Engineer: The surface this nanobody covers is a patch of loops and short strands on a DUF2190 family protein, where alanines, threonines and aliphatic side chains lie among aspartates.

Target sequence: MAKATFVQKGDNIDYTAAADIGYMDVVALTDRIGVALENIANGATGTVTLTGVFDFPAATGSGKALTVGEKVYWDATNSVITPTATDNIFAGYAVAAKTAAGTTARVRIG

Starting nanobody: DVQLQESGGGLVQAGGSLRLSCAASGSISGFYKVGWWRQAPGKEREFVARIYSSGSTKLADSVKGRFTISIDSAENTLALQMNRLKPEDTAVYYCFATVNRAYWGQGTQVTVSS

Computed backbone of the complex, before any changes:
């Protein structure tokens, strides 16, 4: 196997922002999301976490209920968590059930 | 913050072509995805095309084979080449980008006359 060198634990990363990012904003990465742990000005580098359980705004209506352990995605257009994968960013897994009408999803990211 | 400005809209005859451009205040290479939506009078805004940071592209079925989406990294612009235009393509075309959330341009009118 290729040899690796330890750098850091990896719960958090340094992220160079392409827009003004607010504390607790979702950050879209290539195949996942993170959450900003500080305000990060456009062009600056700040801390984004890749782990943790957070409450997010959630999609509502038919087909939007969630069960514990269900894979969920971030809809950056509407700024909500959704069970719909198409055109959305993998976010993590629901850790609490949500009714179709529920406006908040509790998600473990990553 | 991220500012998006569309250009290149206008009036064109059916069968003609237009090229839309979108200039961004931030580096497009740092965006997760960029693309185009459109809204015809009395209709909801609909997806047209997008490019992910990976280079992956998608176009709506209604425009496949006629529209091409591209990024000019040197000019930091997103383009939409629209060929074989139809009256049904008449709409306000919006540039969008995703970083932490969606950012939208003001829109540019495209009108296709028969």
């Amino acid at each position: 196997m290729a040899k690796a060198t330890f750098v850091q634990k990896g719960d958090n990363i340094d992220y160079t922002a392409a827009a003004d990012i607010g504390y607790m904003d979702v950050v879209a990465l290539t195949d996942r999301i993170g959450v900003a742990l500080e305000n990060i000005a456009n062009g600056a580098t700040g801390t984004v976490t890749l782990t943790g359980v957070f409450d997010f705004p959630a999609a509502t209506g038919s087909g939007k209920a969630l069960t514990v352990g269900e894979k969920v995605y971030w809809d950056a257009t509407n700024s909500v968590i959704t069970p719909t994968a198409t055109d959305n960013i993998f976010a993590g897994y629901a850790v609490a059930a949500k009714t179709a009408a529920g406006t908040t999803a509790r998600v473990r990211i990553g | 913050d991220v500012q998006l400005q569309e250009s290149g809209g206008g009036l064109v005859q059916a069968g003609g072509s237009l090229r839309l451009s979108c200039a961004a205040s931030g580096s497009i290479s740092g965006f997760y995805k960029v693309g185009w939506w459109r809204q015809a009078p009395g209709k909801e805004r609909e997806f047209v095309a997008r490019i992910y940071s990976s280079g992956s592209t998608k176009l709506a079925d209604s425009v496949k084979g006629r529209f091409t989406i591209s990024i000019d990294s040197a000019e930091n612009t997103l383009a939409l080449q629209m060929n074989r235009l139809k009256p049904e393509d008449t709409a306000v075309y919006y540039c969008f980008a995703t970083v932490n959330r969606a950012y939208w341009g003001q829109g540019t009118q495209v009108t296709v006359s028969s």

Analyst: All structures and outcomes here are computed predictions, untested by experiment. Numbering runs sequentially along each chain, with no antibody scheme. The parent sequence is always the best design so far.

Engineer: In the binder's CDR1, Gly30 grazes target Ala18, and Tyr32 rests on target Ala28, Leu29, Thr30 and Ile89. CDR3 Thr98 meets target Ala76. Categorise G30R+Y32R+T98V: affinity-enhancing, affinity-reducing or affinity-neutral.

Analyst: Affinity-reducing, by prediction, with no reliable placement on the target. Arginine may suit that largely nonpolar patch poorly, but the three mutations cannot be separated.

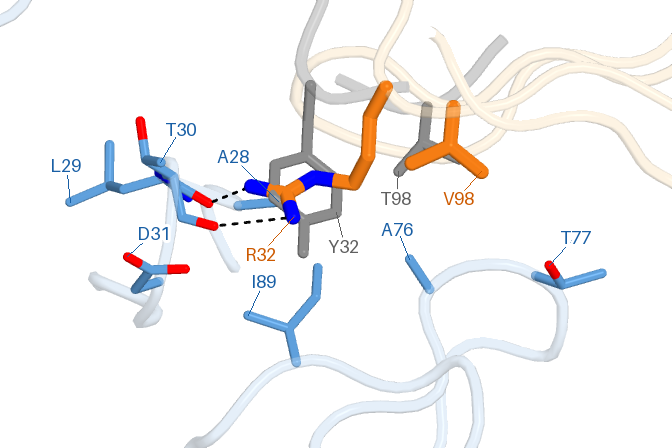
Y32R+T98V near target Ala28, Leu29, Thr30, Ala76 and Ile89, with old side chains gray, new ones orange and target residues blue. These views use one predicted model apiece and draw its polar contacts as dashes; the text follows the consensus of the predictions, so the two can differ.

Engineer: CDR2 Tyr52 hydrogen-bonds to target Asp87. Is Y52E expected to enhance or reduce affinity?

Analyst: It is expected to reduce it, and the binding geometry becomes uncertain. Glutamate probably removes a hydrogen-bond donor while repelling the aspartate.

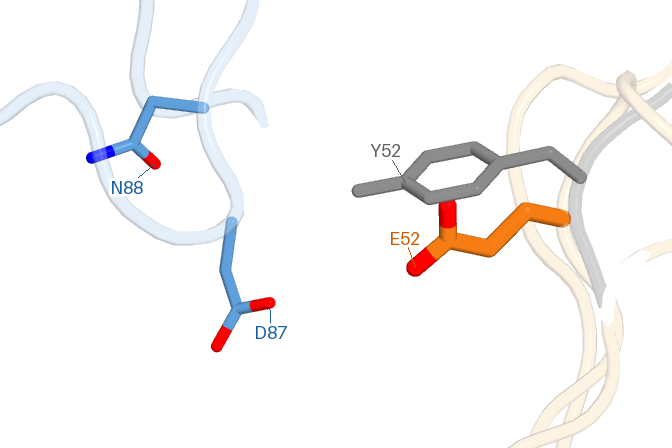
Y52E beside target Asp87 and Asn88.

Engineer: Binder Tyr32 still covers target Ala28, Leu29, Thr30 and Ile89. Classify binding after Y32Q as increased, decreased or unchanged.

Analyst: Predicted binding is decreased, and no dependable complex emerges. Glutamine likely cannot replace the ring's broad packing surface.

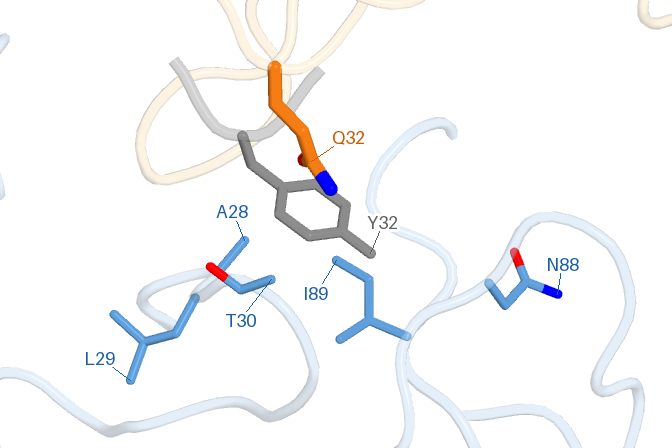
Y32Q against target Ala28, Leu29, Thr30 and Ile89.

Engineer: Suppose someone swaps in S27P+Y52K. CDR1 Ser27 has no consistent contact, and binder Tyr52 has its bond to target Asp87. Is that an upgrade for binding?

Analyst: Yes, a predicted upgrade, and it becomes the parent sequence. Lys52 forms a salt bridge with target Asp87, and binder Asp1 settles against target Asp20. Charge pairing is a plausible reason, though Pro27, without a lasting contact, could help by stiffening its loop.

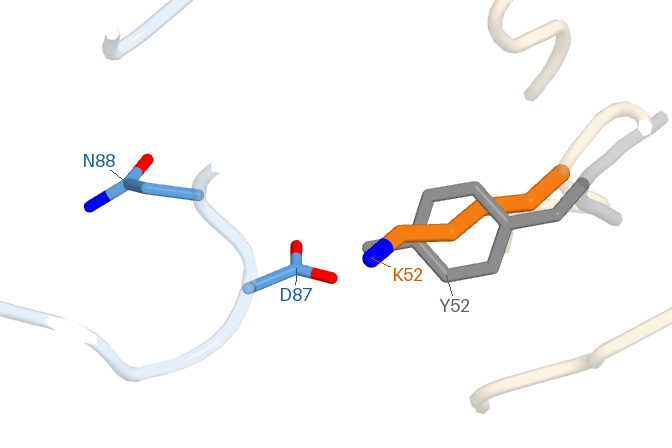
Y52K beside target Asp87 and Asn88.

Engineer: CDR1 Ser29 has no stable contact, binder Lys33 now only brushes target Thr77 and Asp87, and binder Thr98 lies against target Ala76. Is S29L+K33M+T98S a poorer binder than the parent sequence?

Analyst: No, it is predicted to bind better, and all three mutations carry forward. Met33 and Ser98 both touch target Ala76, Ser98 also hydrogen-bonding to its backbone, while Leu29 finds no regular partner. Binder Tyr32 reaches target Ala76 too, and binder Trp37 and Phe96 meet target Thr77. A closer fit around this target loop may explain the gain, which cannot be assigned to one mutation.

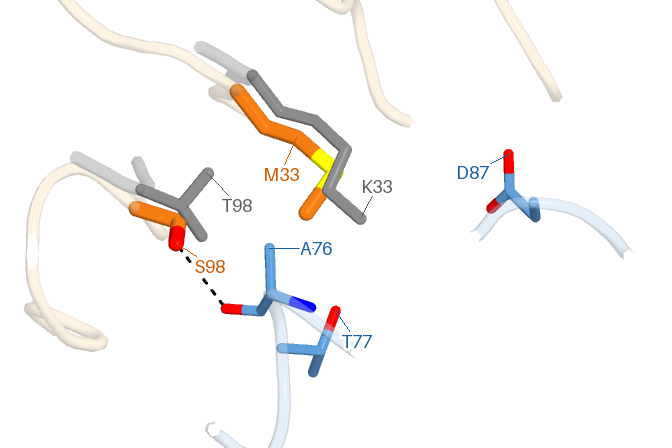
K33M+T98S near target Ala76, Thr77 and Asp87.

Engineer: CDR2 Arg50 makes a salt bridge with target Asp87. Claim: R50E binds better than the parent sequence. Agree or disagree?

Analyst: Agree, it is modelled to bind better, and it is kept. Glu50 has no persistent contact, but binder Lys58 takes up a salt bridge with target Asp87, and binder Ser53 hydrogen-bonds to target Thr30. Binder Lys52 loses its bridge, and binder Phe31 and Val99 lose their packing against target Ala18 and Ala19. The interface seems to settle into a better arrangement overall, so an existing salt bridge can be dispensable.

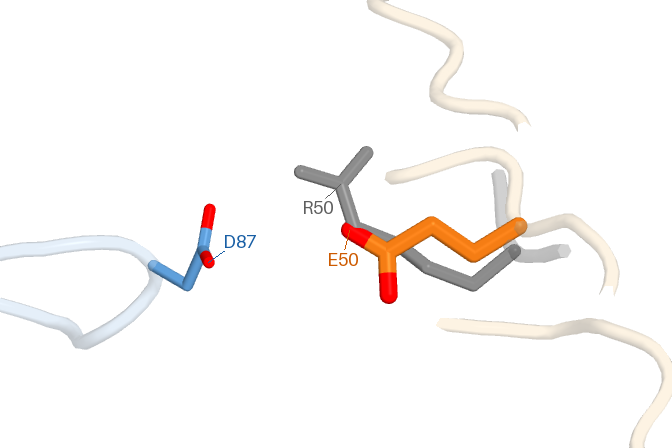
R50E with target Asp87.

Engineer: CDR3 Val99 shares a backbone-to-backbone hydrogen bond with target Ala28. Is V99W affinity-enhancing, affinity-reducing or affinity-neutral?

Analyst: Strongly affinity-reducing in the prediction, with no trustworthy binding mode. Backbone pairing needs a close approach, which tryptophan's bulk probably obstructs.

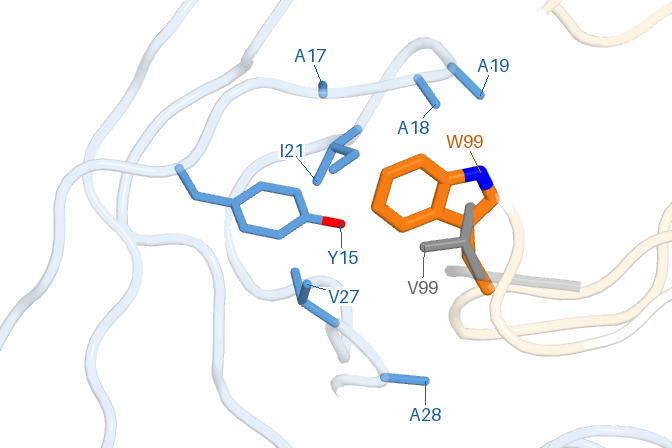
V99W among target Tyr15, Ala18, Ala19, Val27 and Ala28.

Engineer: Binder Pro27 now rests on target Ala18, and CDR3 Ala102 skims target Thr77 and Ser79. Should P27L+A102M enhance or reduce affinity?

Analyst: It is expected to reduce it greatly, leaving the placement unresolved. Losing proline's rigidity could unsettle CDR1, but this design alone cannot identify the cause.

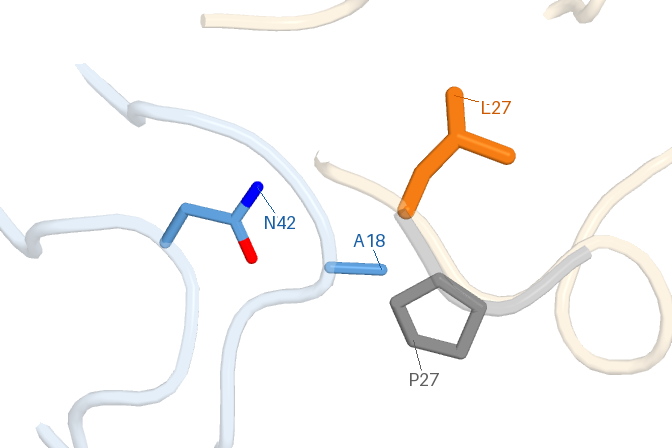
P27L laid onto the earlier design's pose, near target Ala18 and Asn42.

Engineer: Binder Tyr32 covers its target patch, including Ala76, while CDR3 Phe96 meets target Thr77 and binder Val99 pairs with target Ala28. Does Y32F+F96W+V99N leave binding increased, decreased or unchanged?

Analyst: Predicted binding is sharply decreased, with no credible contacts to read. The lost hydroxyl, the larger ring or the newly polar side chain could each be responsible.

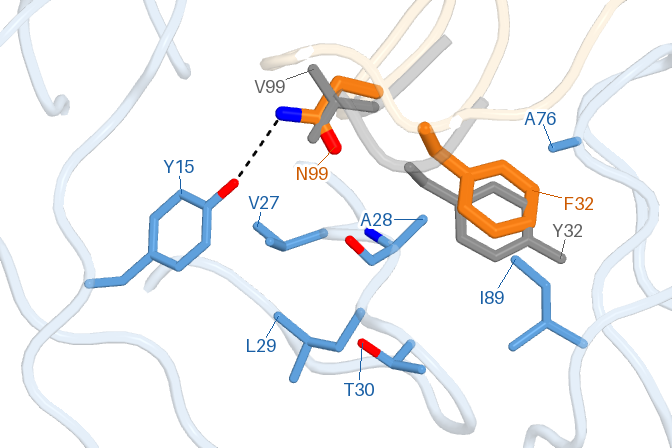
Y32F+V99N near target Val27, Ala28, Leu29, Thr30 and Ile89.

Engineer: CDR1 Gly26 lightly contacts target Ala18 and Asn42. Would swapping in G26I be an upgrade?

Analyst: No, a large predicted downgrade, without a settled complex. Such faint contacts explain little, but the loop may need glycine's small size or backbone freedom.

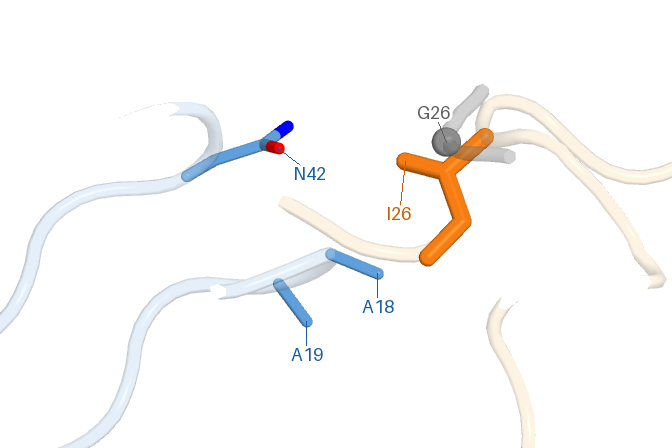
G26I beside target Ala18, Ala19 and Asn42.

Engineer: Binder Lys52 now hydrogen-bonds to the backbone of target Asp87. Is K52S a poorer binder than the parent sequence?

Analyst: Yes, far poorer as modelled, and its position is uncertain. Serine is probably too short, which fits a need for a donor that reaches target Asp87, as tyrosine and lysine do.

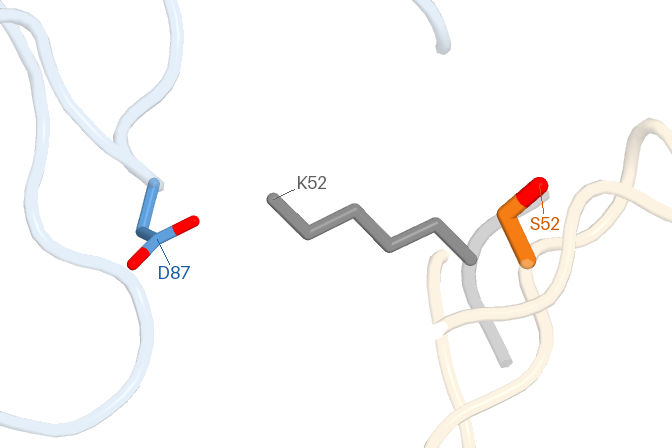
K52S with target Asp87.

Engineer: Binder Ala102 still only skims target Thr77 and Ser79. Claim: A102M alone binds better than the parent sequence. Agree or disagree?

Analyst: Agree, predicted binding improves, giving a new parent sequence. Met102 lies against target Thr77, probably thanks to its longer reach. Binder Phe31 regains target Ala18, although binder Pro27, Met33 and Phe96 lose packing. This points to P27L as the harmful part of the earlier pair.

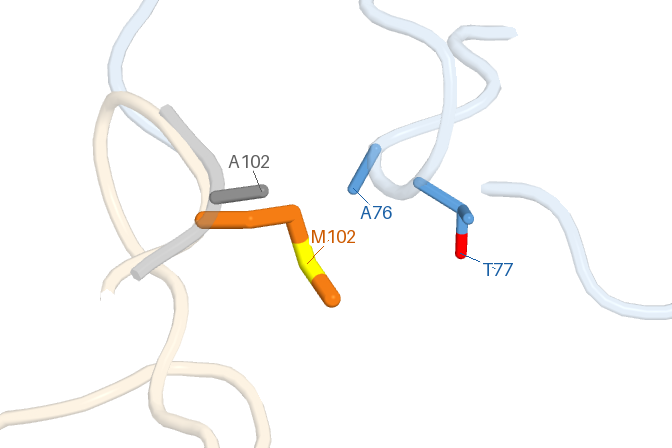
A102M beside target Ala76 and Thr77.

Engineer: CDR1 Phe31 touches target Ala18, binder Tyr32 holds its broad patch, and CDR3 Tyr103 rests on target Ala19. Categorise the effect of F31L+Y32N+Y103L on affinity.

Analyst: Strongly affinity-reducing, as computed, with no convincing interface. Removing three aromatic rings likely strips away packing, though their separate shares are unknown.

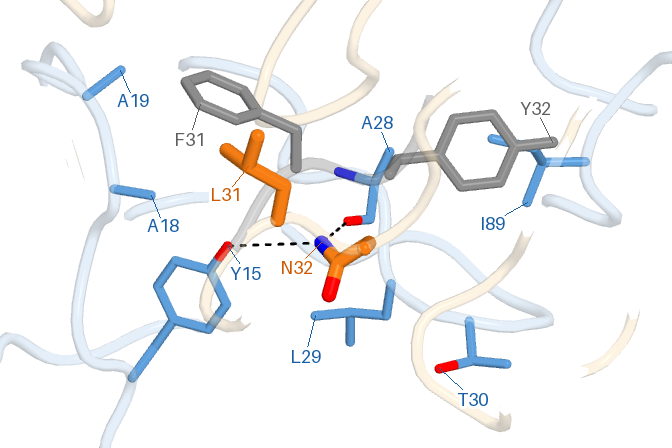
F31L+Y32N near target Ala18, Ala28, Leu29, Thr30 and Ile89.

Engineer: Binder Gly30 grazes target Tyr15 and Ala18. Is G30A expected to enhance or reduce affinity?

Analyst: It is expected to do neither, so the parent sequence stays. Ala30 only brushes target Ala18, suggesting that a methyl fits but adds little.

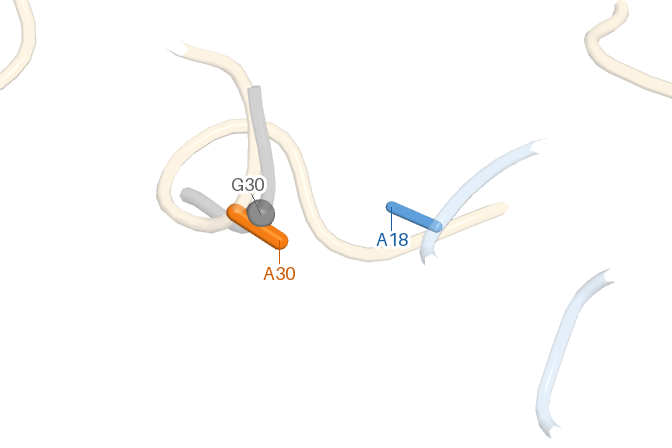
G30A beside target Ala18.

Engineer: CDR1 Met33 now makes only glancing contact with target Ala76 and Thr77. Classify binding after M33Y as increased, decreased or unchanged.

Analyst: Greatly decreased in the prediction, and the binder cannot be placed reliably. A rigid ring may not fit where flexible lysine and methionine do.

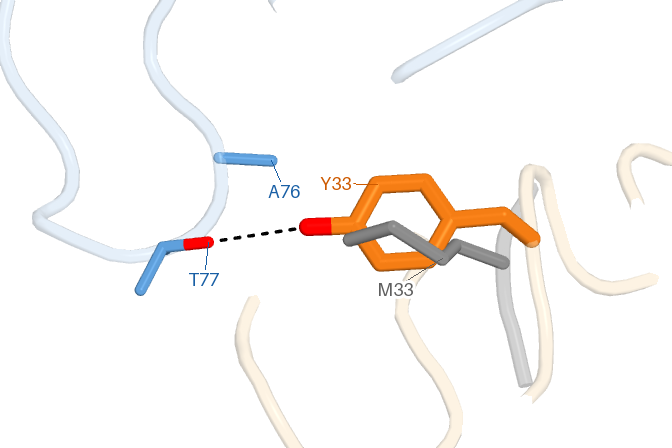
M33Y near target Ala76 and Thr77.

Engineer: Binder Met102 lies against target Thr77. Suppose M102V goes in. Is that an upgrade?

Analyst: No, a predicted downgrade. Val102 merely grazes target Ala76 and Thr77, so, like alanine, it seems too short to pack well.

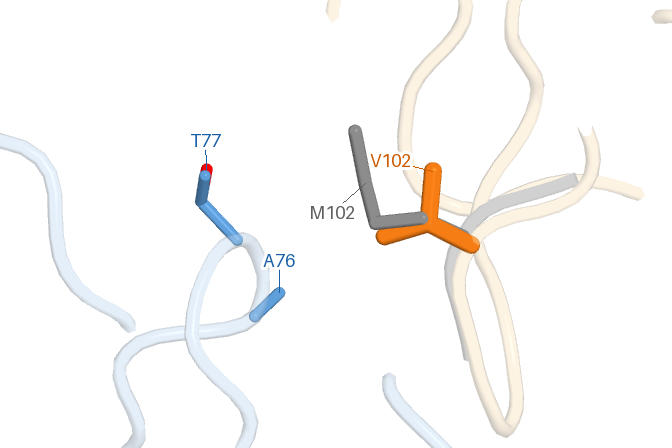
M102V beside target Ala76 and Thr77.

Engineer: Binder Tyr103 rests on target Ala19. Is Y103P a poorer binder than the parent sequence?

Analyst: Yes, it is predicted to be much poorer, with no well-defined complex. Proline removes both the aromatic ring and a backbone NH, so packing and loop shape may both suffer.

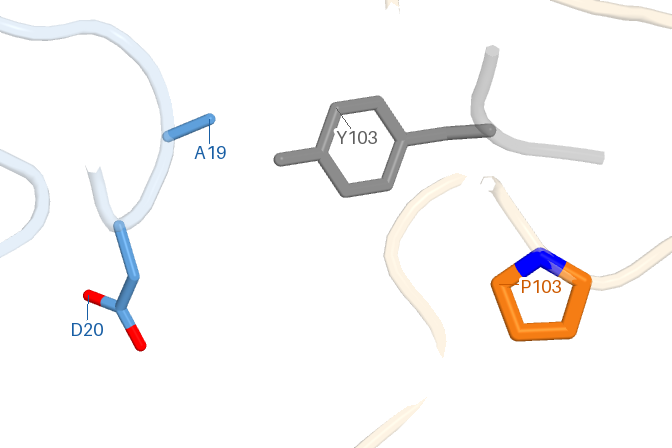
Y103P laid onto the earlier design's pose, near target Ala19 and Asp20.

Engineer: CDR2 Ser53 hydrogen-bonds to target Thr30, CDR2 Lys58 lies against target Asp87 in a salt bridge, and binder Ser98 now just brushes target Ala76. Claim: S53E+K58Y+S98A binds better. Agree or disagree?

Analyst: Disagree; it is modelled to bind far worse, with no dependable placement. Losing lysine and adding negative charge near an acidic surface is a plausible cause, but no mutation is isolated.

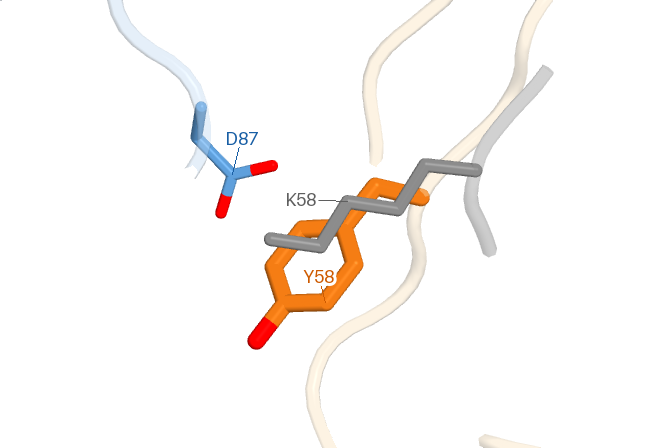
K58Y with target Asp87.

Engineer: Which design is best overall?

Analyst: The one carrying S27P+S29L+K33M+R50E+Y52K+T98S+A102M. It is predicted to bind far better than the start, with a confidently modelled interface.

Final sequence: DVQLQESGGGLVQAGGSLRLSCAASGPILGFYMVGWWRQAPGKEREFVAEIKSSGSTKLADSVKGRFTISIDSAENTLALQMNRLKPEDTAVYYCFASVNRMYWGQGTQVTVSS

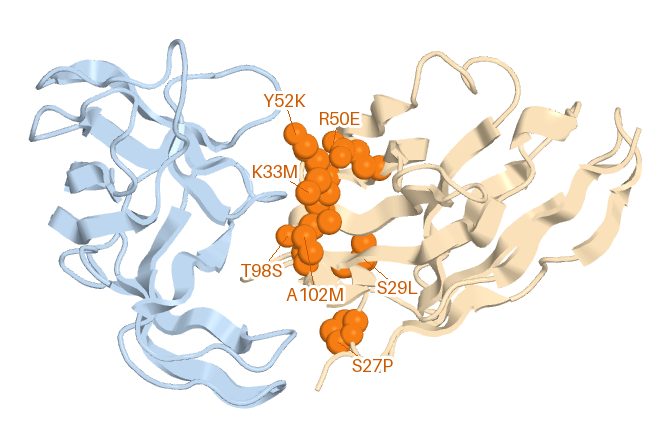
The whole final complex, with the target pale blue, the binder pale orange and side chains that differ from the start as orange spheres.

Engineer: What does this target want from a binder?

Analyst: The predictions favor tyrosine at binder position 32, spread over target Ala28, Leu29, Thr30, Ala76 and Ile89, and a long, flexible nonpolar side chain at binder 102 for target Thr77. Around target Asp87, they favor a long hydrogen-bond donor at binder 52 and a salt bridge from binder Lys58, yet glutamate over arginine at binder 50, so more positive charge is not always preferred.

Binder Phe31 and Tyr103 cover target Ala18 and Ala19, binder Val99 pairs with the backbone of target Ala28, and binder Ser53 bonds to target Thr30. Binder Asp1 and Asn100 bond to the backbone of target Asp20, and Asn100 also to target Asp25, though no mutation tests either.

The predictions argue against bulky replacements for binder Gly26, Met33 and Val99, leucine at 27, glutamine at 32, short or acidic side chains at 52, and proline at 103.